Designing a minibinder for an ArsR family regulator

The target is an ArsR family transcriptional regulator from an unclassified Halobaculum, possibly just one domain of it. The binding site consists mostly of loops and short stretches of strand.

Target sequence: MNGGQSHTTPASESEPTPESSNEAESRKPAVTDESPDWDLIGAVAASEHRAAVLERLAESPATPSTIAEATGLDLSHVSGTLGDLRERGAVTLLVPEERRKGRLYDATDAGELVADRVADVGGV

The starting binder has 64 residues and meets the site with two helices: SNENEREIRKLKRMLARNRRILARVKRLVAAAGKGEKARKYKELIRLIKDIMPDIEEMIKRKAQ

The two are predicted to dock like this:
């Protein structure tokens, strides 16, 4: 469990300014898009394989073999699911693409948020 | 050239992420105490420490 605090505050500003005078100089503070990535949430929620793989990676980084062992999925399904989740931005590879062994994956920040939301909505 | 620059930025982000994960997993080991979960986190630490020099070497090679 990470450090005690789960998520900080909802500090996101909600509505973007719809108009504004574009000024050039803004360091956009506004964490502008704090809205949920509903496409990613839906893709994960609709697939038990995607949900299982992402949930395992949200706990800690893992190789495809470790994920297969933890989830009960075949290694080929795990590898395909990892590729799909990676393309969608939910997981990332921690080793260079050229490395063939020890391909450790981790959930991205977006993937962790999605895993958390899917667990809340899907119930378990 | 331009492709190399993009690759180097990717590798540097990957290395930075490995460093953050290493710190996090060390805290998980300390919190887990002893047992199977601690053993698994210690093995993960070894994997990360084995990966990071490879990333550093690739950055060096692409940077020249």
């Amino acid at each position: 469990m990470n450090g005690g605090q789960s998520h900080t505050t909802p500090a996101s500003e909600s509505e973007p300014t719809p108009e504004s005078s574009n000024e050039a100089e803004s360091r956009k503070p506004a964490v502008t898009d704090e809205s949920p990535d509903w496409d990613l949430i839906g893709a994960v929620a609709a697939s038990e394989h995607r949900a299982a793989v992402l949930e395992r990676l949200a706990e800690s980084p893992a190789t495809p073999s470790t994920i297969a062992e933890a989830t009960g999925l075949d290694l080929s399904h795990v590898s395909g699911t990892l590729g799909d989740l990676r393309e969608r931005g939910a997981v990332t590879l921690l080793v260079p693409e050229e490395r063939r062994k020890g391909r450790l994956y981790d959930a991205t920040d977006a993937g962790e948020l999605v895993a958390d939301r899917v667990a809340d909505v899907g119930g378990v | 050239s331009n492709e190399n620059e993009r690759e180097i930025r990717k590798l540097k982000r990957m290395l930075a992420r490995n460093r953050r994960i290493l710190a996090r997993v060390k805290r998980l080991v300390a919190a887990a105490g002893k047992g199977e979960k601690a053993r698994k986190y210690k093995e993960l630490i070894r994997l990360i420490k084995d990966i990071m020099p490879d990333i550093e070497e690739m950055i060096k090679r692409k940077a020249q």

All structures and effects on binding here are computed, not measured. Each step changes the binder, starting from the best design so far and being compared with it.

Step 1. Problem: True or false: Asn18Asp would boost predicted affinity. Solution: False; it falls sharply. Asn18, on the first helix, hydrogen-bonds to the backbone of target Leu94, whereas aspartate only rests against that residue. Binder Arg17 also loses its polar contacts. A negative charge probably sits poorly against this nonpolar patch.

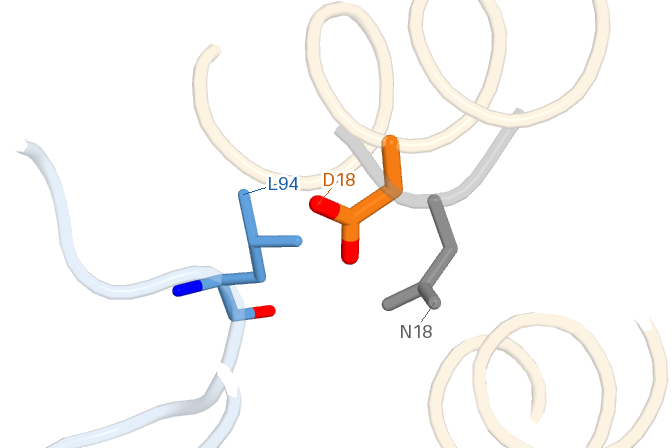
Asn18Asp beside target Leu94, with the old side chain gray, the new one orange and target residues blue. Here and below, any dashes link polar atoms that lie close in one sampled model; the text follows the consensus of the predictions, so the two can differ.

Step 2. Problem: Predict the direction in which Leu11Ile shifts affinity. Solution: Downward; affinity likely drops. Leu11, on the first helix, lies against target Pro96, while isoleucine makes no lasting contact. Branching closer to the backbone may cost it the necessary reach.

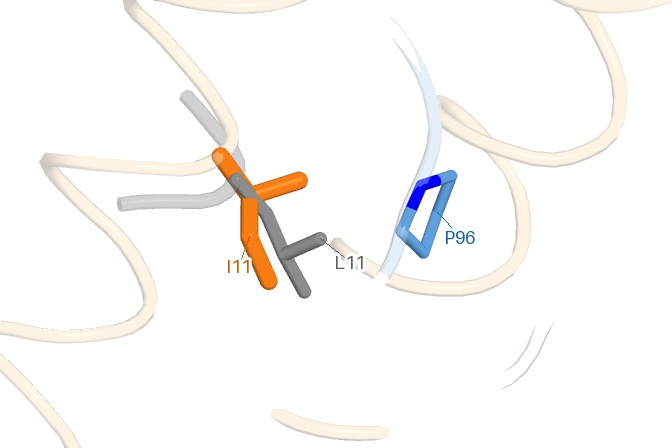
Leu11Ile near target Pro96.

Step 3. Problem: Is Met14Ile predicted to strengthen or weaken binding? Solution: To weaken it. From the first helix, Met14 spans target Leu94, Val95 and Pro96. Isoleucine keeps only Leu94, and binder Arg17 loses its polar contacts. The shorter side chain seems unable to cover this stretch.

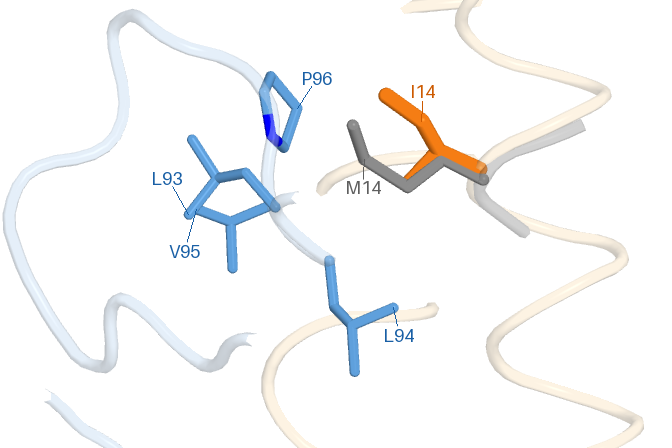
Met14Ile with target Leu94, Val95 and Pro96.

Step 4. Problem: What verdict would you give Met14Leu, Arg24Thr and Ile51Glu together? Solution: Very unfavourable; predicted binding plunges, and the binder cannot be placed reliably. Arg24, on the first helix, had paired with target Asp106, and Ile51, on the second, had contacted target Val95 and Leu104. Burying glutamate there could be costly, but no change is isolated.

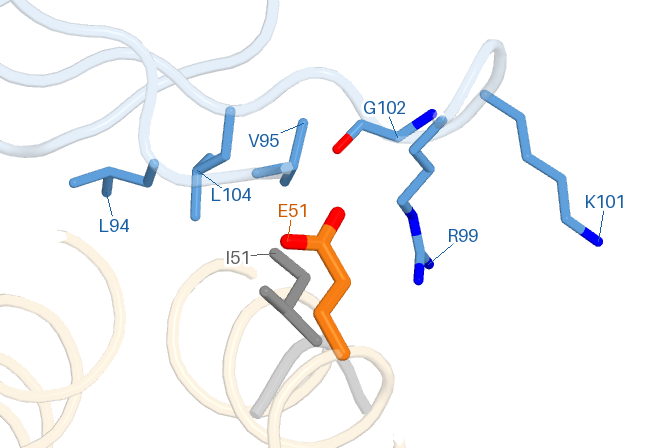
Ile51Glu, overlaid on the earlier pose, near target Val95 and Leu104.

Step 5. Problem: True or false: Ile21Met would raise predicted affinity. Solution: False; it drops steeply. Ile21, on the first helix, fits against target Pro61, Leu94 and Asp106. Methionine retains only Pro61, and binder Arg24 loses its salt bridge. This spot appears to suit a compact, branched side chain.

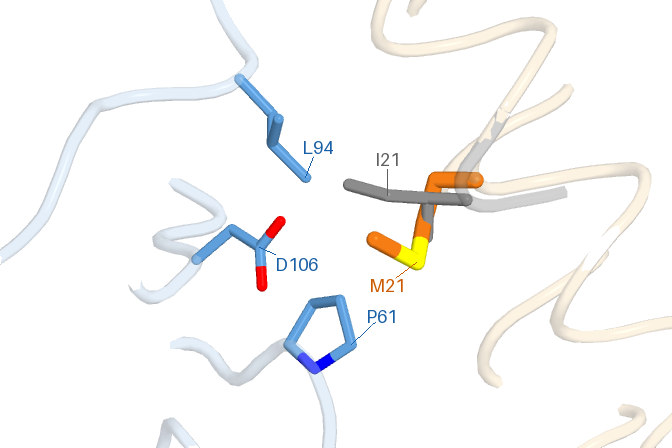
Ile21Met with target Pro61, Leu94 and Asp106.

Step 6. Problem: Which way does Leu28Lys shift expected affinity? Solution: Upward, and the change is carried forward. Leu28, further along the first helix, has no consistent partner. Lysine hydrogen-bonds to the backbone of target Glu59, plausibly because its long, amine-tipped side chain can reach the edge of the site.

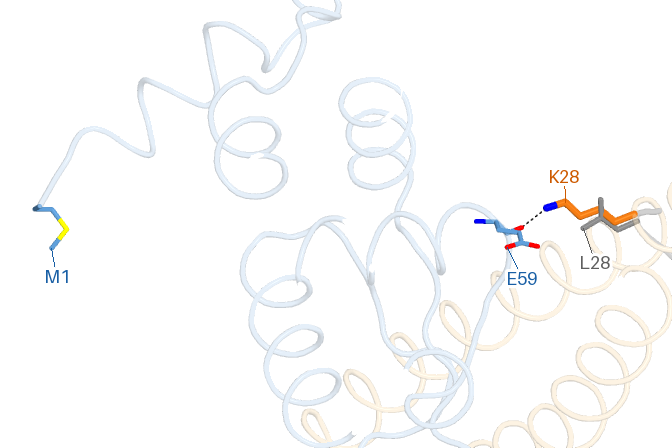
Leu28Lys near target Glu59.

Step 7. Problem: Are Ile21Glu, Leu44Ala and Ile51Val together predicted to strengthen or weaken binding? Solution: To weaken it greatly, leaving no trustworthy pose. Leu44, on the second helix, had rested on target Pro61 and Leu104. Charging one hydrophobic contact while shrinking two others probably undermines the interface, though their shares are unknown.

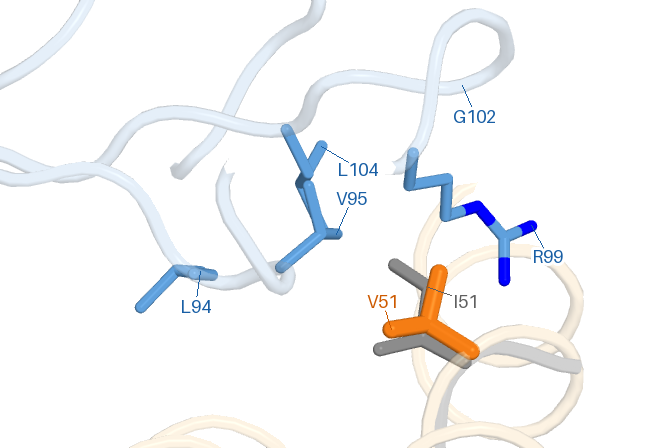
Ile51Val, superimposed on the earlier pose, near target Val95 and Leu104.

Step 8. Problem: What is your verdict on Met14Lys? Solution: Unfavourable; modelled binding goes down. Lysine still reaches target Val95 and Pro96 and adds hydrogen bonds to the backbone of Leu93 and Val95. However, it gives up Leu94 and comes close to target Arg86. Lost packing and repulsion between positive charges may outweigh the new bonds.

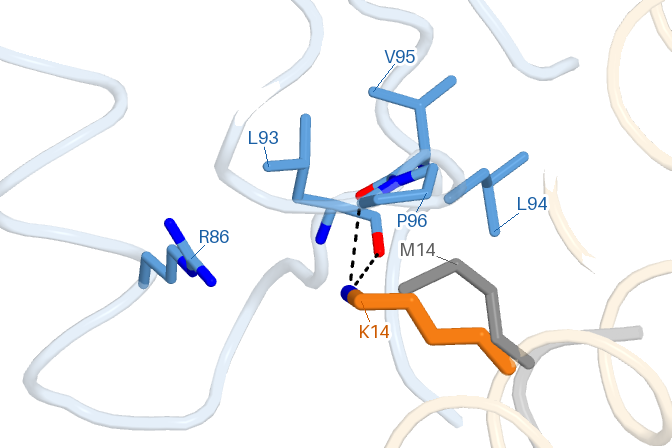
Met14Lys with target Arg86 and Leu93 through Pro96.

Step 9. Problem: True or false: Lys49Glu, Met52Ile and Ile55Leu together would boost predicted affinity. Solution: True, and all three are kept. They lie on the second helix, where positions 49 and 52 make no regular target contact before or after. Leu55 meets target Pro96 as Ile55 did. The contacts neither explain the gain nor single out a change.

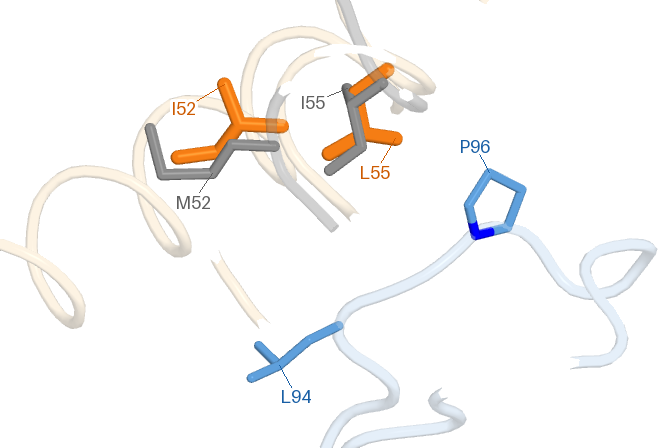
Ile55Leu and Met52Ile, shown with target Leu94 and Pro96.

Step 10. Problem: Predict how Met14Asp, Asn18Tyr and Ile21Arg together shift affinity. Solution: Far downward in the model, with no dependable placement. All three original residues engaged target Leu94. Two charges and a bulky ring likely clash with that hydrophobic surface, but their effects cannot be separated.

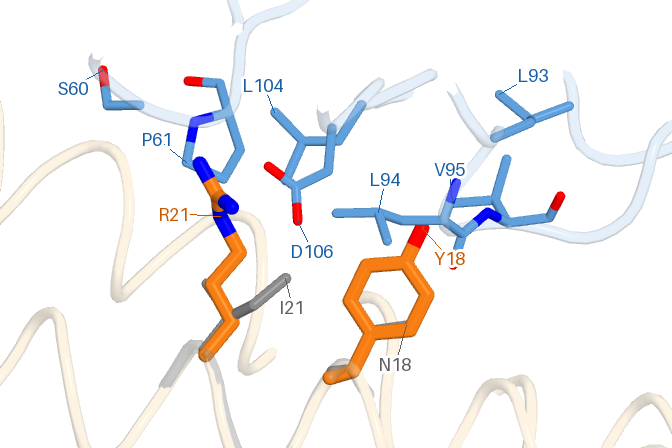
Ile21Arg and Asn18Tyr, overlaid on the earlier pose, near target Pro61, Leu94 and Asp106.

Step 11. Problem: Are Met14Leu, Asp50Glu and Asp54Gln together predicted to strengthen or weaken binding? Solution: To weaken it. Leu14 retains target Leu94 and Val95 but misses Pro96. On the second helix, position 50 goes from grazing target Arg99 to forming a salt bridge with it, while the bridge from position 54 becomes a hydrogen bond. Either the reduced packing or the rearranged charges could be responsible.

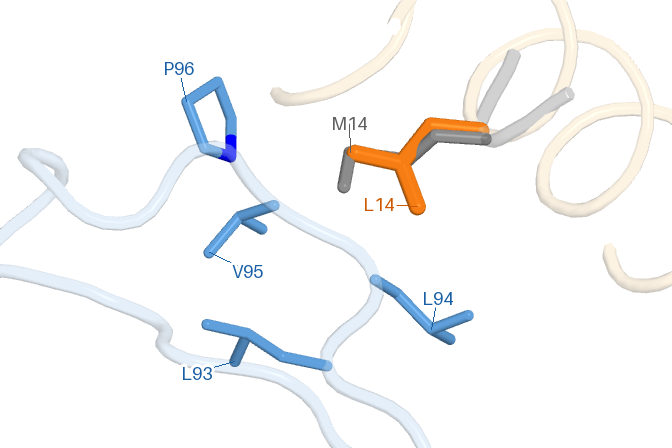
Met14Leu with target Leu94, Val95 and Pro96.

Step 12. Problem: What verdict would you give Leu44Trp? Solution: Strongly unfavourable; expected binding collapses, and the pose becomes uncertain. Leucine fits against target Pro61 and Leu104, where tryptophan's double ring is probably too large.

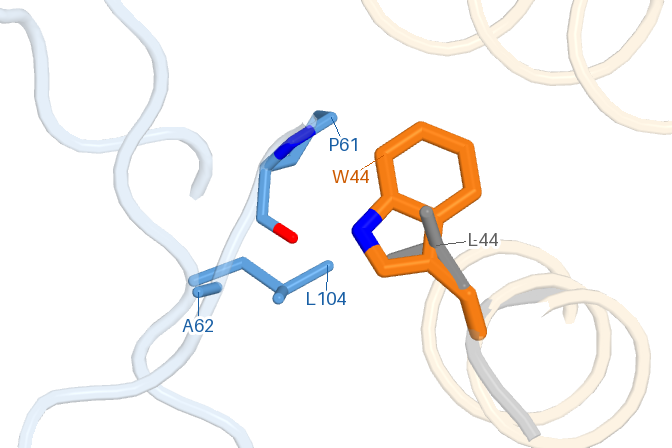
Leu44Trp, superimposed on the earlier pose, near target Pro61 and Leu104.

Step 13. Problem: True or false: Asn18Leu, Ile21Val and Ala38Ser together would raise predicted affinity. Solution: False; it stays about level, so they are not adopted. Leu18 trades the hydrogen bond for packing on target Leu94. Val21 keeps target Pro61 and Leu94 but loses Asp106, and position 38, on the second helix, remains out of contact. Binder Lys28 and Tyr41 pick up hydrogen bonds to target Glu59, perhaps offsetting the losses. The bond from Asn18 thus seems replaceable in this setting.

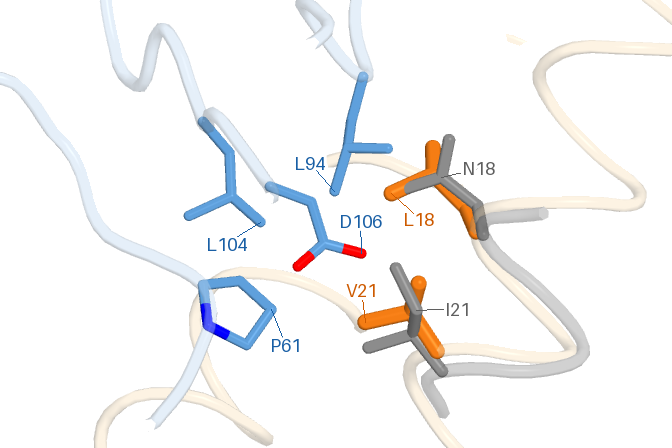
Ile21Val and Asn18Leu with target Pro61, Leu94 and Asp106.

Step 14. Problem: In which direction do Arg17Asn, Arg24Ile and Ile51Val together move expected affinity? Solution: Sharply downward. Arg17, on the first helix, lies against target Thr92 and Leu94, pairs with Asp106 and hydrogen-bonds to the backbone of Ala107. Asparagine merely brushes Leu94. Position 24, by now only grazing target Pro61, loses contact, and Val51 keeps target Val95 but not Leu104. Reduced packing from both helices may account for the drop.

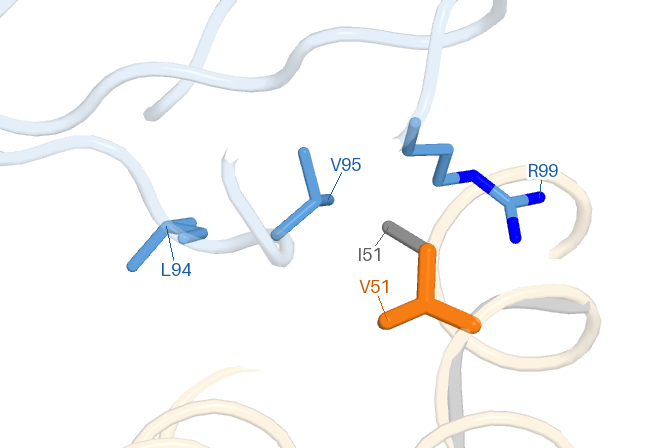
Ile51Val near target Leu94, Val95 and Arg99, with the old binder overlaid on the new pose.

Step 15. Problem: Are Arg17Lys, Ile51Val and Asp54Glu together predicted to strengthen or weaken binding? Solution: To weaken it. The salt bridges to target Asp106 and Arg99 survive, but Lys17 loses target Thr92 and Ala107, and Val51 again misses target Leu104. Valine is a recurring suspect, though it has not been tested alone.

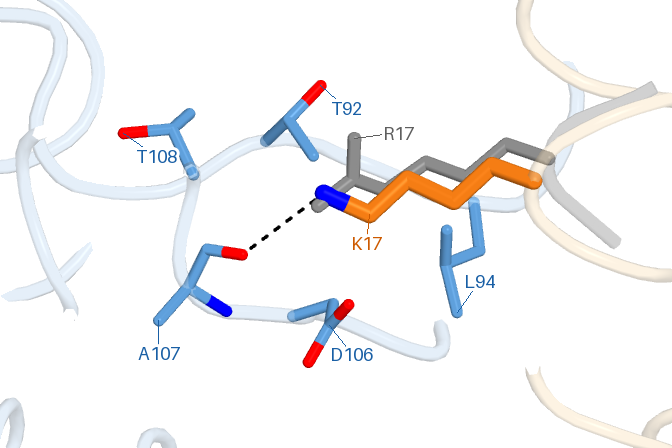
Arg17Lys with target Thr92, Leu94, Asp106 and Ala107.

Step 16. Problem: What is your verdict on Arg17Met? Solution: Neutral; predicted binding is roughly flat, and arginine stays. Methionine retains only the packing on target Leu94, while binder Arg24 forms a salt bridge with target Asp106. That may compensate, and it suggests that losing Arg17's polar contacts does not by itself explain the earlier drops.

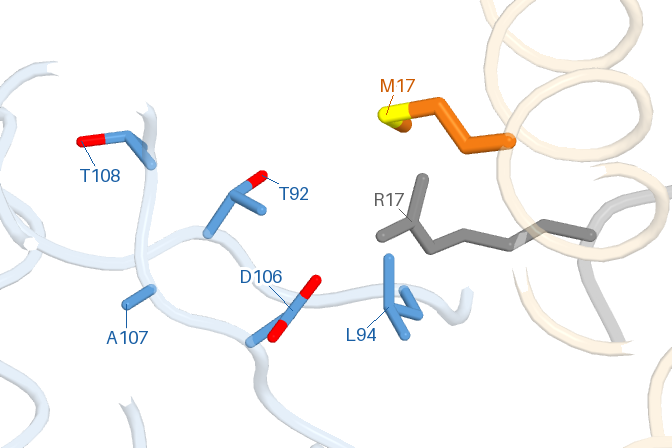
Arg17Met with target Thr92, Leu94, Asp106 and Ala107.

Step 17. Problem: True or false: Asp50Glu would boost predicted affinity. Solution: False; it is essentially unchanged, and the change is not kept. Both side chains only skim target Arg99. The drop in step 11 therefore more likely involves Met14Leu or Asp54Gln.

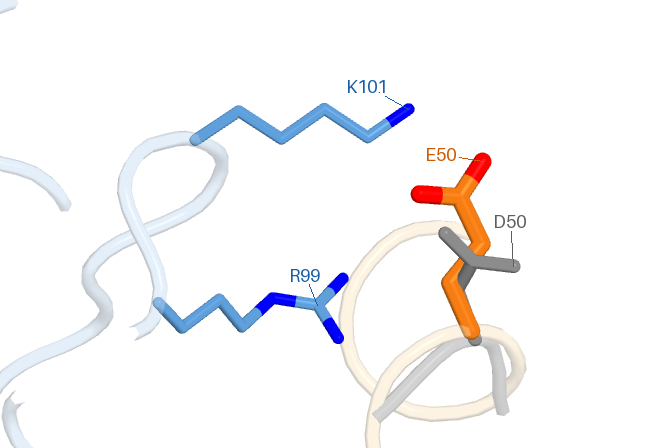
Asp50Glu near target Arg99 and Lys101.

The best design overall comes from step 9 and carries Leu28Lys, Lys49Glu, Met52Ile and Ile55Leu. It is predicted to bind far better than the start, with a confidently modelled interface.

Final sequence: SNENEREIRKLKRMLARNRRILARVKRKVAAAGKGEKARKYKELIRLIEDIIPDLEEMIKRKAQ

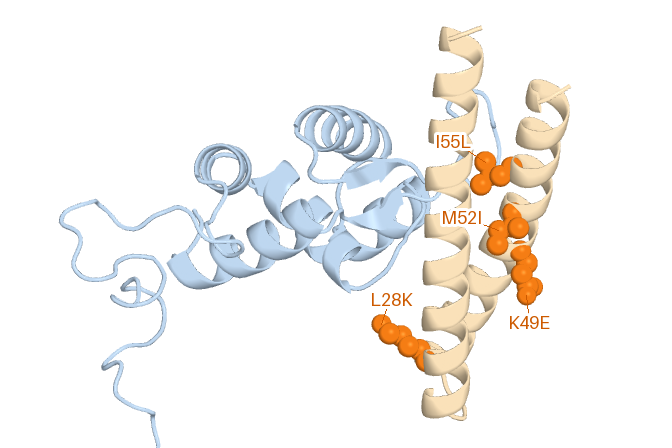
The final complex, with the target pale blue, the binder pale orange and side chains that differ from the start as orange spheres.

For this target, the predictions favor closely fitted hydrophobic side chains over its Pro61, Leu94, Val95, Pro96 and Leu104. On the binder, that means a long, uncharged methionine at 14, a compact branched residue at 21, leucine at 44 and probably isoleucine at 51. Leu55 and Met58 cover target Pro96, and leucine does better than isoleucine at 11.

Around this core, the predictions favor an uncharged residue at 18, a long side chain at 17, an arginine within reach of target Asp106, and an acid at 54 facing target Arg99. Lysine is preferred to leucine at 28, although its bond to target Glu59 comes and goes. The changes to avoid are charges on the hydrophobic patch, a bulky ring at 44, and replacements at 14 or 21 that give up contact with target Leu94 or its neighbors.